# Side-chain changes at a nanobody interface with ribonuclease H

Target, ribonuclease H from Hyphomicrobiales: MIHIYTDGACEPNPGAGGWSFVVYEDGLEVTNRNGGDVQSTNNIMEMTGLLAALEYCVRAGFEPGSVIIHCDSQYCVKGVNVWRHGWAKKDWRRGETKELANAGLWKAIAAAHDAFPCRVEWVRGHSGVPGNERADRLAAKGLAYVLGCVEDAA

Starting binder, a 125-residue nanobody: QVQLVESGGGVVQPGRSLRLSCAASGSTSSINSMGWYRQAPGKQRELVASILVEEDTTNYADSVKGRFTISRDNSKNTMYLQMNSLKPEDTAVYYCYADQDYRRLSFIYNFKLYWGQGTQVTVSS

Predicted complex (target, then binder):
């Protein structure tokens, strides 16, 4: 069984952010990723981590039935499992004149999850779950990297 | 682009040793992790060992701890799996993998995953 933990952080929100995922196969860390963005939100970083994990699973050739993705964002978990189906029917809009918030990312996540329909489950953040804590530190690392790039560019 | 070339498989008697090699060539500077999987006939593939390059941390499946050692020679871009005290249950095709991440140079993620073609290890009397 493969367990993947994703995370995103943005402090201040909005502001510079970081994202991560970490992959465990039978309790052993196989790989991890982190990155960031100079201007983002908490939700965008959480979604980026989830999207990256789904895309990794496809490239790694995992079987969807062998993977559980754990995410501490209710927005991401409810969005990918439930809300995206309604949003797709409404052409990713909120009413006739407004775009759904984060519609581009939601389209990408929906397509990635259709391509890799694994379980995506909520995990309580900051509660001693080792994989979630590892993902949290990796997201902080991605944020720190981005802050270093911004400072160099100034 | 990274290419992985495996070598060192073969047929050996129980209790003997083999050393597998995985030579990486091409654009190897952004490799994030490397490791070995194995797949026996009729079984799911399983992770045997991994190296997390940045942390320089090694991980081993319980079934191989104390018997197998993963290592890297950075000067040759080659990863090794030293397999000691081989058992019939170690019989499998062994695949090396490397994942490569270019995100360190951009604000968007980008990654590639590479696999070797596999090398057969057979442990039998």

The site combines a target strand that includes E29, V30, T31 and R33 with a neighboring helix bearing A52, Y56 and R59. The nanobody's CDR1 and CDR2 loops and part of its framework meet the strand, while CDR3 reaches both elements. Numbering is sequential along each chain and follows no antibody scheme.

All structures and binding effects described here are computed and would need confirming by experiment. Each variant is built on and compared with the reference, the best design up to that point.

## CDR2 and CDR3 at the strand and helix

N59->D, in CDR2, is expected to hurt. The asparagine hydrogen-bonds to the backbone of target E29, whereas the variant cannot be placed reliably on the target. Aspartate lacks the amide's hydrogen-bond donor and brings negative charge near a glutamate, either of which could be responsible.

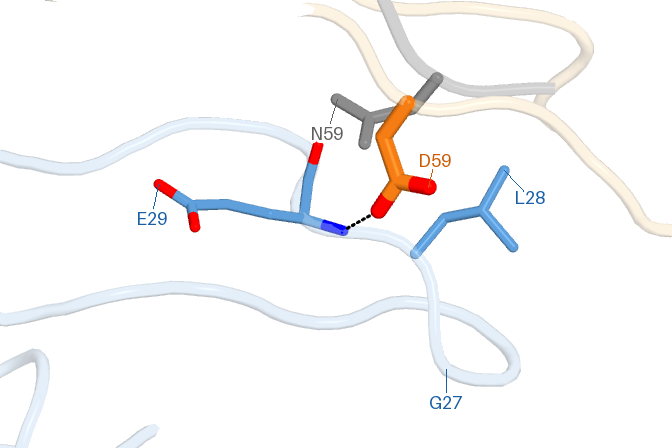
N59->D beside target G27, L28 and E29, with the old side chain in gray, the new one in orange and target residues in blue. Only one of the repeated predictions is pictured each time, with dashes for its possible hydrogen bonds; only those that persist from model to model count as bonds in the text.

With D99->K in CDR3, the modelled interaction gets weaker. D99 hydrogen-bonds to target T31 and forms a salt bridge with target R33. The variant yields no dependable structure, but lysine would probably turn attraction to the arginine into repulsion.

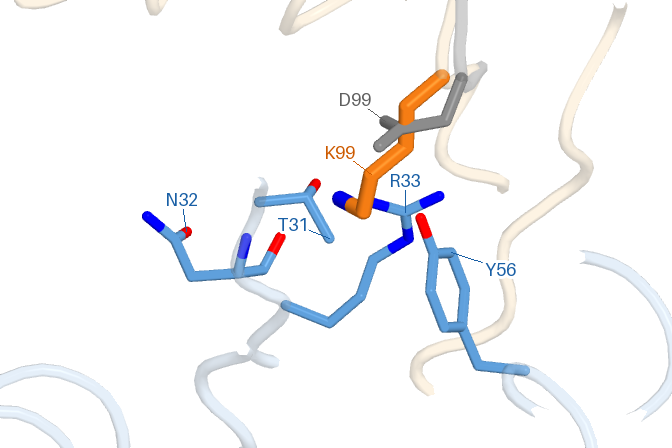
D99->K laid onto the earlier design's pose, with target T31, N32, R33 and Y56.

The calculation disfavors F111->W, also in CDR3. The phenylalanine rests against E55, Y56 and R59 of the target helix, and its backbone hydrogen-bonds to R59. The larger indole may not fit there, although the variant's binding geometry is too uncertain to show this.

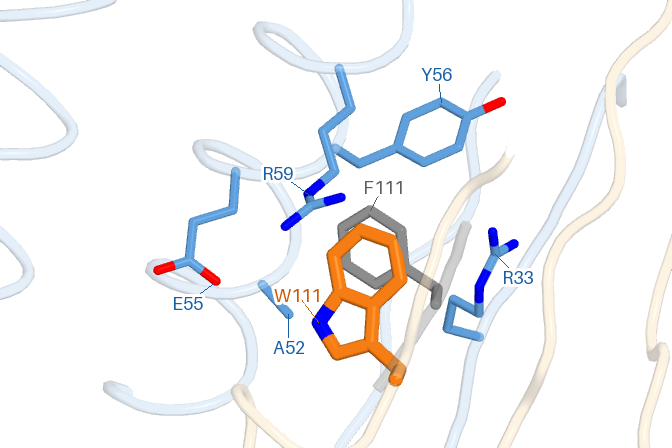
F111->W with target R33, A52, E55, Y56 and R59.

For L52->I in CDR2, the predicted effect is positive, and this variant becomes the reference. Both isomers lie against target E29, so the local contacts do not explain the gain. Elsewhere, binder F107 acquires a contact with target D37, which may reflect a small adjustment in how the nanobody sits.

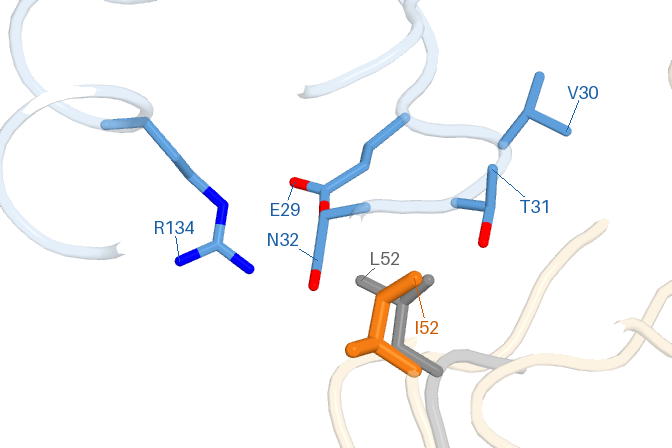
L52->I with target E29, V30, T31, N32 and R134.

The modelled interface deteriorates sharply with I52->T/Y97->R. In the reference, I52 touches target E29, while Y97 in CDR3 covers target V30 and hydrogen-bonds to its backbone. No reliable arrangement emerges for the variant. Replacing largely nonpolar surfaces with polar or charged groups plausibly disrupts packing along the strand, but the two effects cannot be separated.

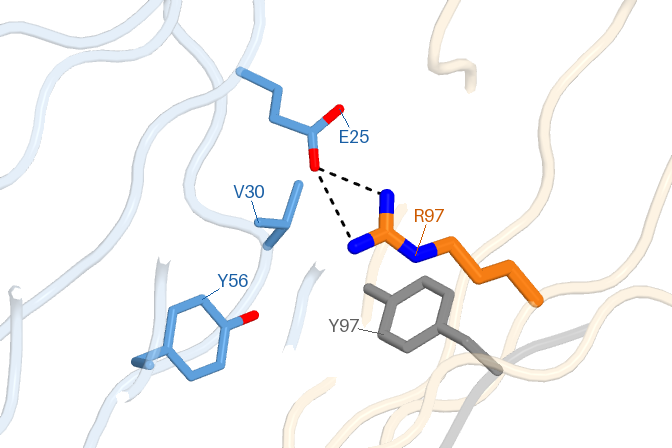
The Y97->R change with target E25, V30 and Y56.

Y109->F, in CDR3, is expected to help and is carried forward. The tyrosine sits among target W19, T48, L51 and A52; phenylalanine keeps most of these partners, exchanging T48 for target E55. This mostly hydrophobic patch may prefer a ring with no hydroxyl to bury. Contacts also appear between binder N32 and target R33 and between binder I52 and target T31, and binder D99 gains a hydrogen bond to target Y56.

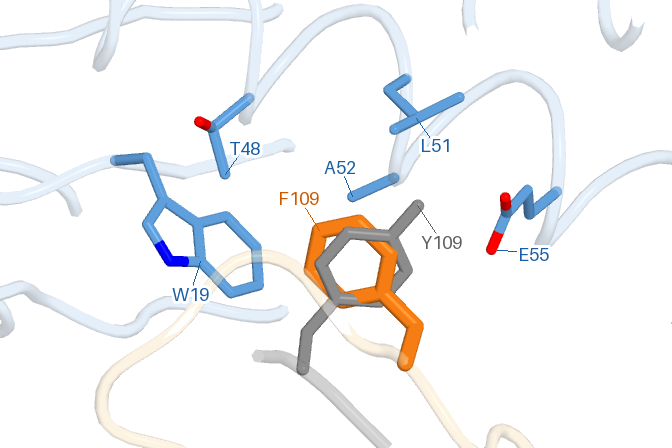
Y109->F with target W19, T48, L51, A52 and E55.

## The loops around target R33

N32->G, in CDR1, has a negative predicted effect. The binder's asparagine hydrogen-bonds to target T31 and the backbone of target N32, and leans on R33. Glycine has no side chain to do this and keeps no persistent contact, which probably accounts for the loss. Binder L113 also parts from target R59.

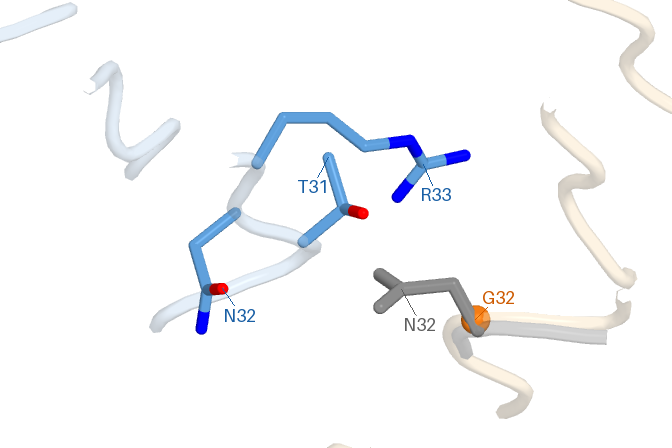
Binder N32->G with target T31, N32 and R33.

With Q100->A/Y102->G in CDR3, the modelled interface improves, and both changes enter the reference. Beforehand, Q100 only grazes target R33 and Y102 has no stable partner. Afterward, the backbone of A100 hydrogen-bonds to R33, and G102 brushes it. Binder D101 trades its salt bridge with R33 for a hydrogen bond from its own backbone, while binder R104 settles against target N34 and G35. Smaller residues may let the loop lie closer to the strand, though neither change can be credited alone.

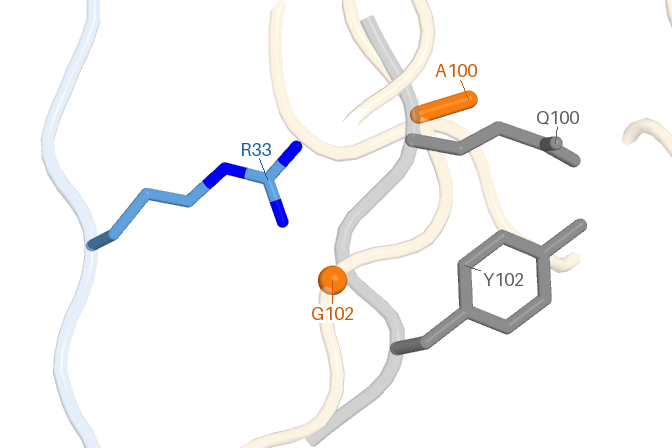
Q100->A/Y102->G with target R33.

R104->P, further along CDR3, is disfavored by the calculation. The arginine hydrogen-bonds to the side chain and backbone of target N34, lies against N34, G35 and Y145, and pairs backbone to backbone with G36. Proline retains none of this. Binder D101 regains its salt bridge to target R33, apparently without making up the difference.

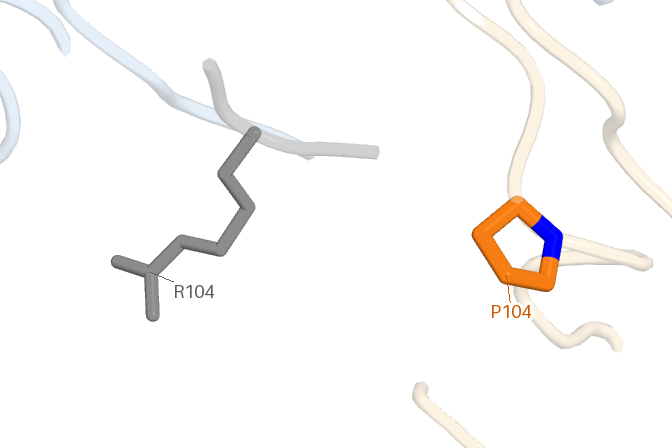
R104->P, with the old binder laid onto the new pose and no target residue near enough to draw.

D99->E makes the modelled interaction weaker. Glutamate preserves the salt bridge to target R33, the hydrogen bond to T31 and the packing against Y56, but loses the hydrogen bond to Y56. Binder R104 also loses its hold on target N34. Alongside the lysine result, this suggests that position 99 is sensitive to length as well as charge.

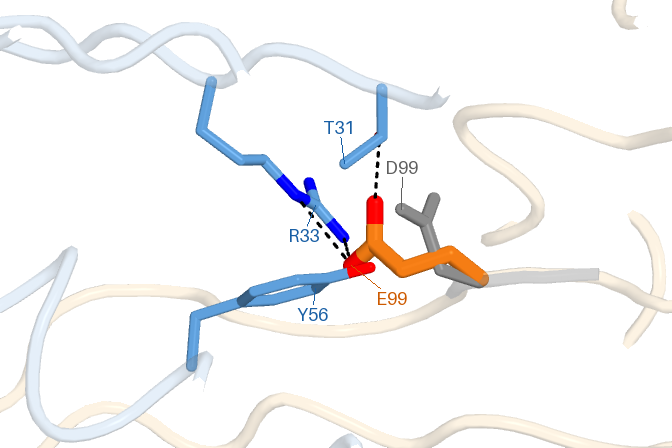
D99->E with target T31, R33 and Y56.

S33->Y, in CDR1, is expected to hurt considerably. The serine sits against target T31 and hydrogen-bonds to both that residue and the backbone of V30. The variant has no trustworthy placement, plausibly because a bulky ring cannot be accommodated where the chains approach so closely.

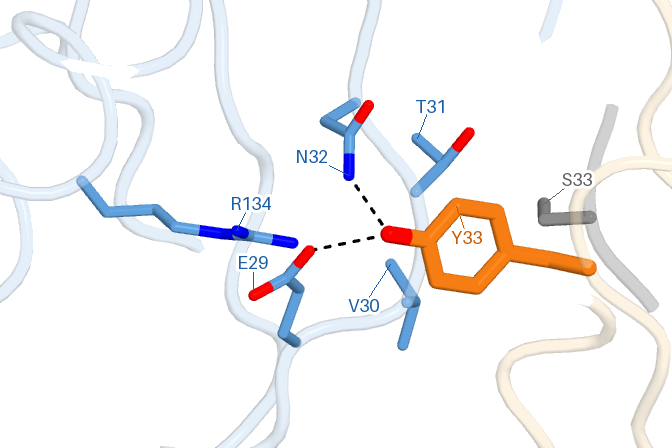
S33->Y with target E29, V30, T31, N32 and R134.

The predicted effect of R104->H is negative. Like proline, histidine makes no lasting contact, giving up those with target N34, G35, G36 and Y145. Neighboring binder L105 also leaves G36 and Y145. Because histidine keeps an ordinary backbone NH, the two variants together point to the loss of arginine's long, hydrogen-bonding side chain as a likely shared cause.

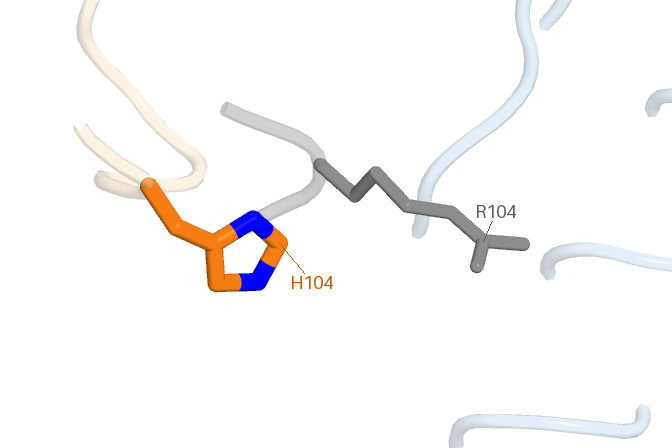
R104->H, with the old binder laid onto the new pose and no target residue within drawing range.

## The W19 patch and the length of the strand

With F109->L, the modelled interaction gets much weaker. In the current reference, the ring spans target W19, T48, L51, A52 and E55, whereas leucine reaches only W19 and A52. Binder N32 also loses its hydrogen bonds to the strand. Hydrophobic character alone seems insufficient, and the patch appears to need the breadth of an aromatic ring.

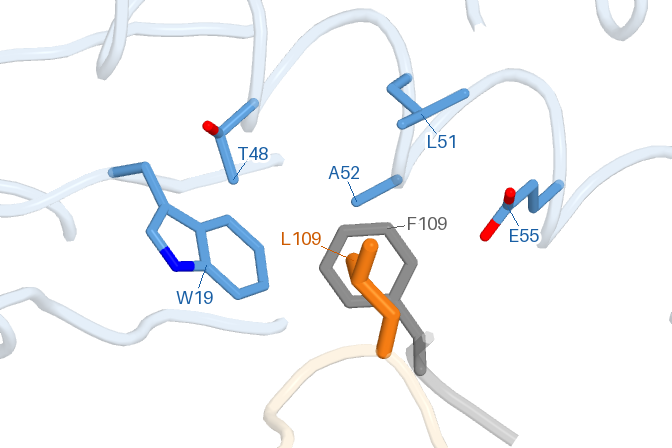
F109->L with target W19, T48, L51, A52 and E55.

S50->K, in CDR2, is strongly disfavored by the calculation. Serine's hydrogen bond to the backbone of target E29 gives way to a lysine contact with V30. Binder S33 separates from target T31, and binder I52 from target E29, suggesting that the long side chain pushes its neighbors off the strand. The nearby acidic residues evidently offer too little compensation.

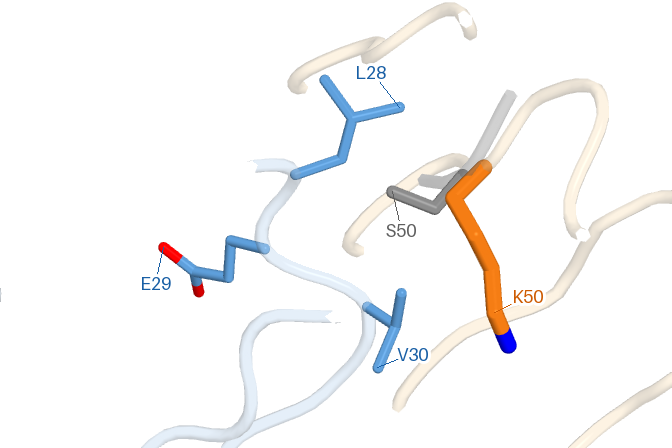
S50->K with target L28, E29 and V30.

For N32->E/L105->Q, in CDR1 and CDR3, the modelled interface deteriorates markedly. Glutamate still touches target R33 but lacks the asparagine's hydrogen bonds to target T31 and N32. Glutamine abandons the leucine's contacts with target G36 and Y145, and binder R104 loses its hydrogen bonds to target N34. Both changes could contribute, in unknown proportions.

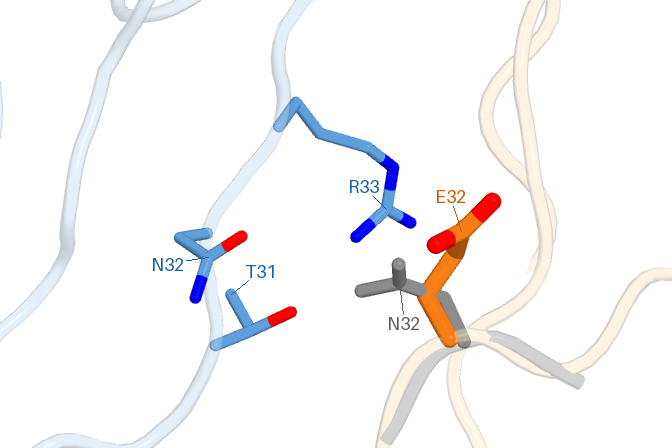
The binder's N32->E change with target T31, N32 and R33.

## The interface as a whole

The best design overall carries L52->I/Q100->A/Y102->G/Y109->F. The calculation favors it far above the starting nanobody and predicts its interface with confidence.

Final sequence: QVQLVESGGGVVQPGRSLRLSCAASGSTSSINSMGWYRQAPGKQRELVASIIVEEDTTNYADSVKGRFTISRDNSKNTMYLQMNSLKPEDTAVYYCYADADGRRLSFIFNFKLYWGQGTQVTVSS

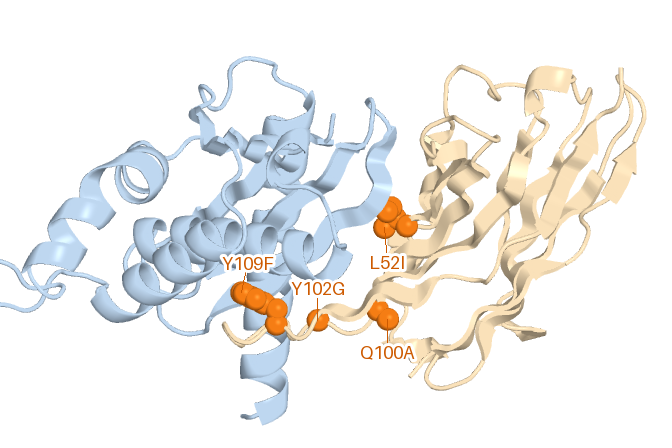
The whole final complex, with the target in pale blue, the binder in pale orange and side chains that differ from the start as orange spheres.

The predictions favor a binder that follows the target strand from E29 to G36 closely, with hydrogen bonds to its backbone as well as its side chains. Compact polar residues serve this purpose at binder N32, S33 and S50. They are supported by isoleucine at 52, a neutral asparagine at 59 and Y97 over target V30. Aspartate at 99 has a suitable charge and reach to link target T31, R33 and Y56.

Further along CDR3, the calculation prefers the small pair A100 and G102, followed by an arginine at 104 that, with L105, extends the interface to target G36 and Y145. Phenylalanine is favored at both 109 and 111, against the W19 patch and the helix.

The changes to avoid, by these predictions, are bulky residues at binder positions 33 and 50, aspartate at 59, a longer or positive side chain at 99, and loss of the hydrogen-bonding side chains at 32 and 104. Among the aromatic contacts, position 109 is expected to suffer from a hydroxyl or from losing its ring, and position 111 from enlargement to tryptophan.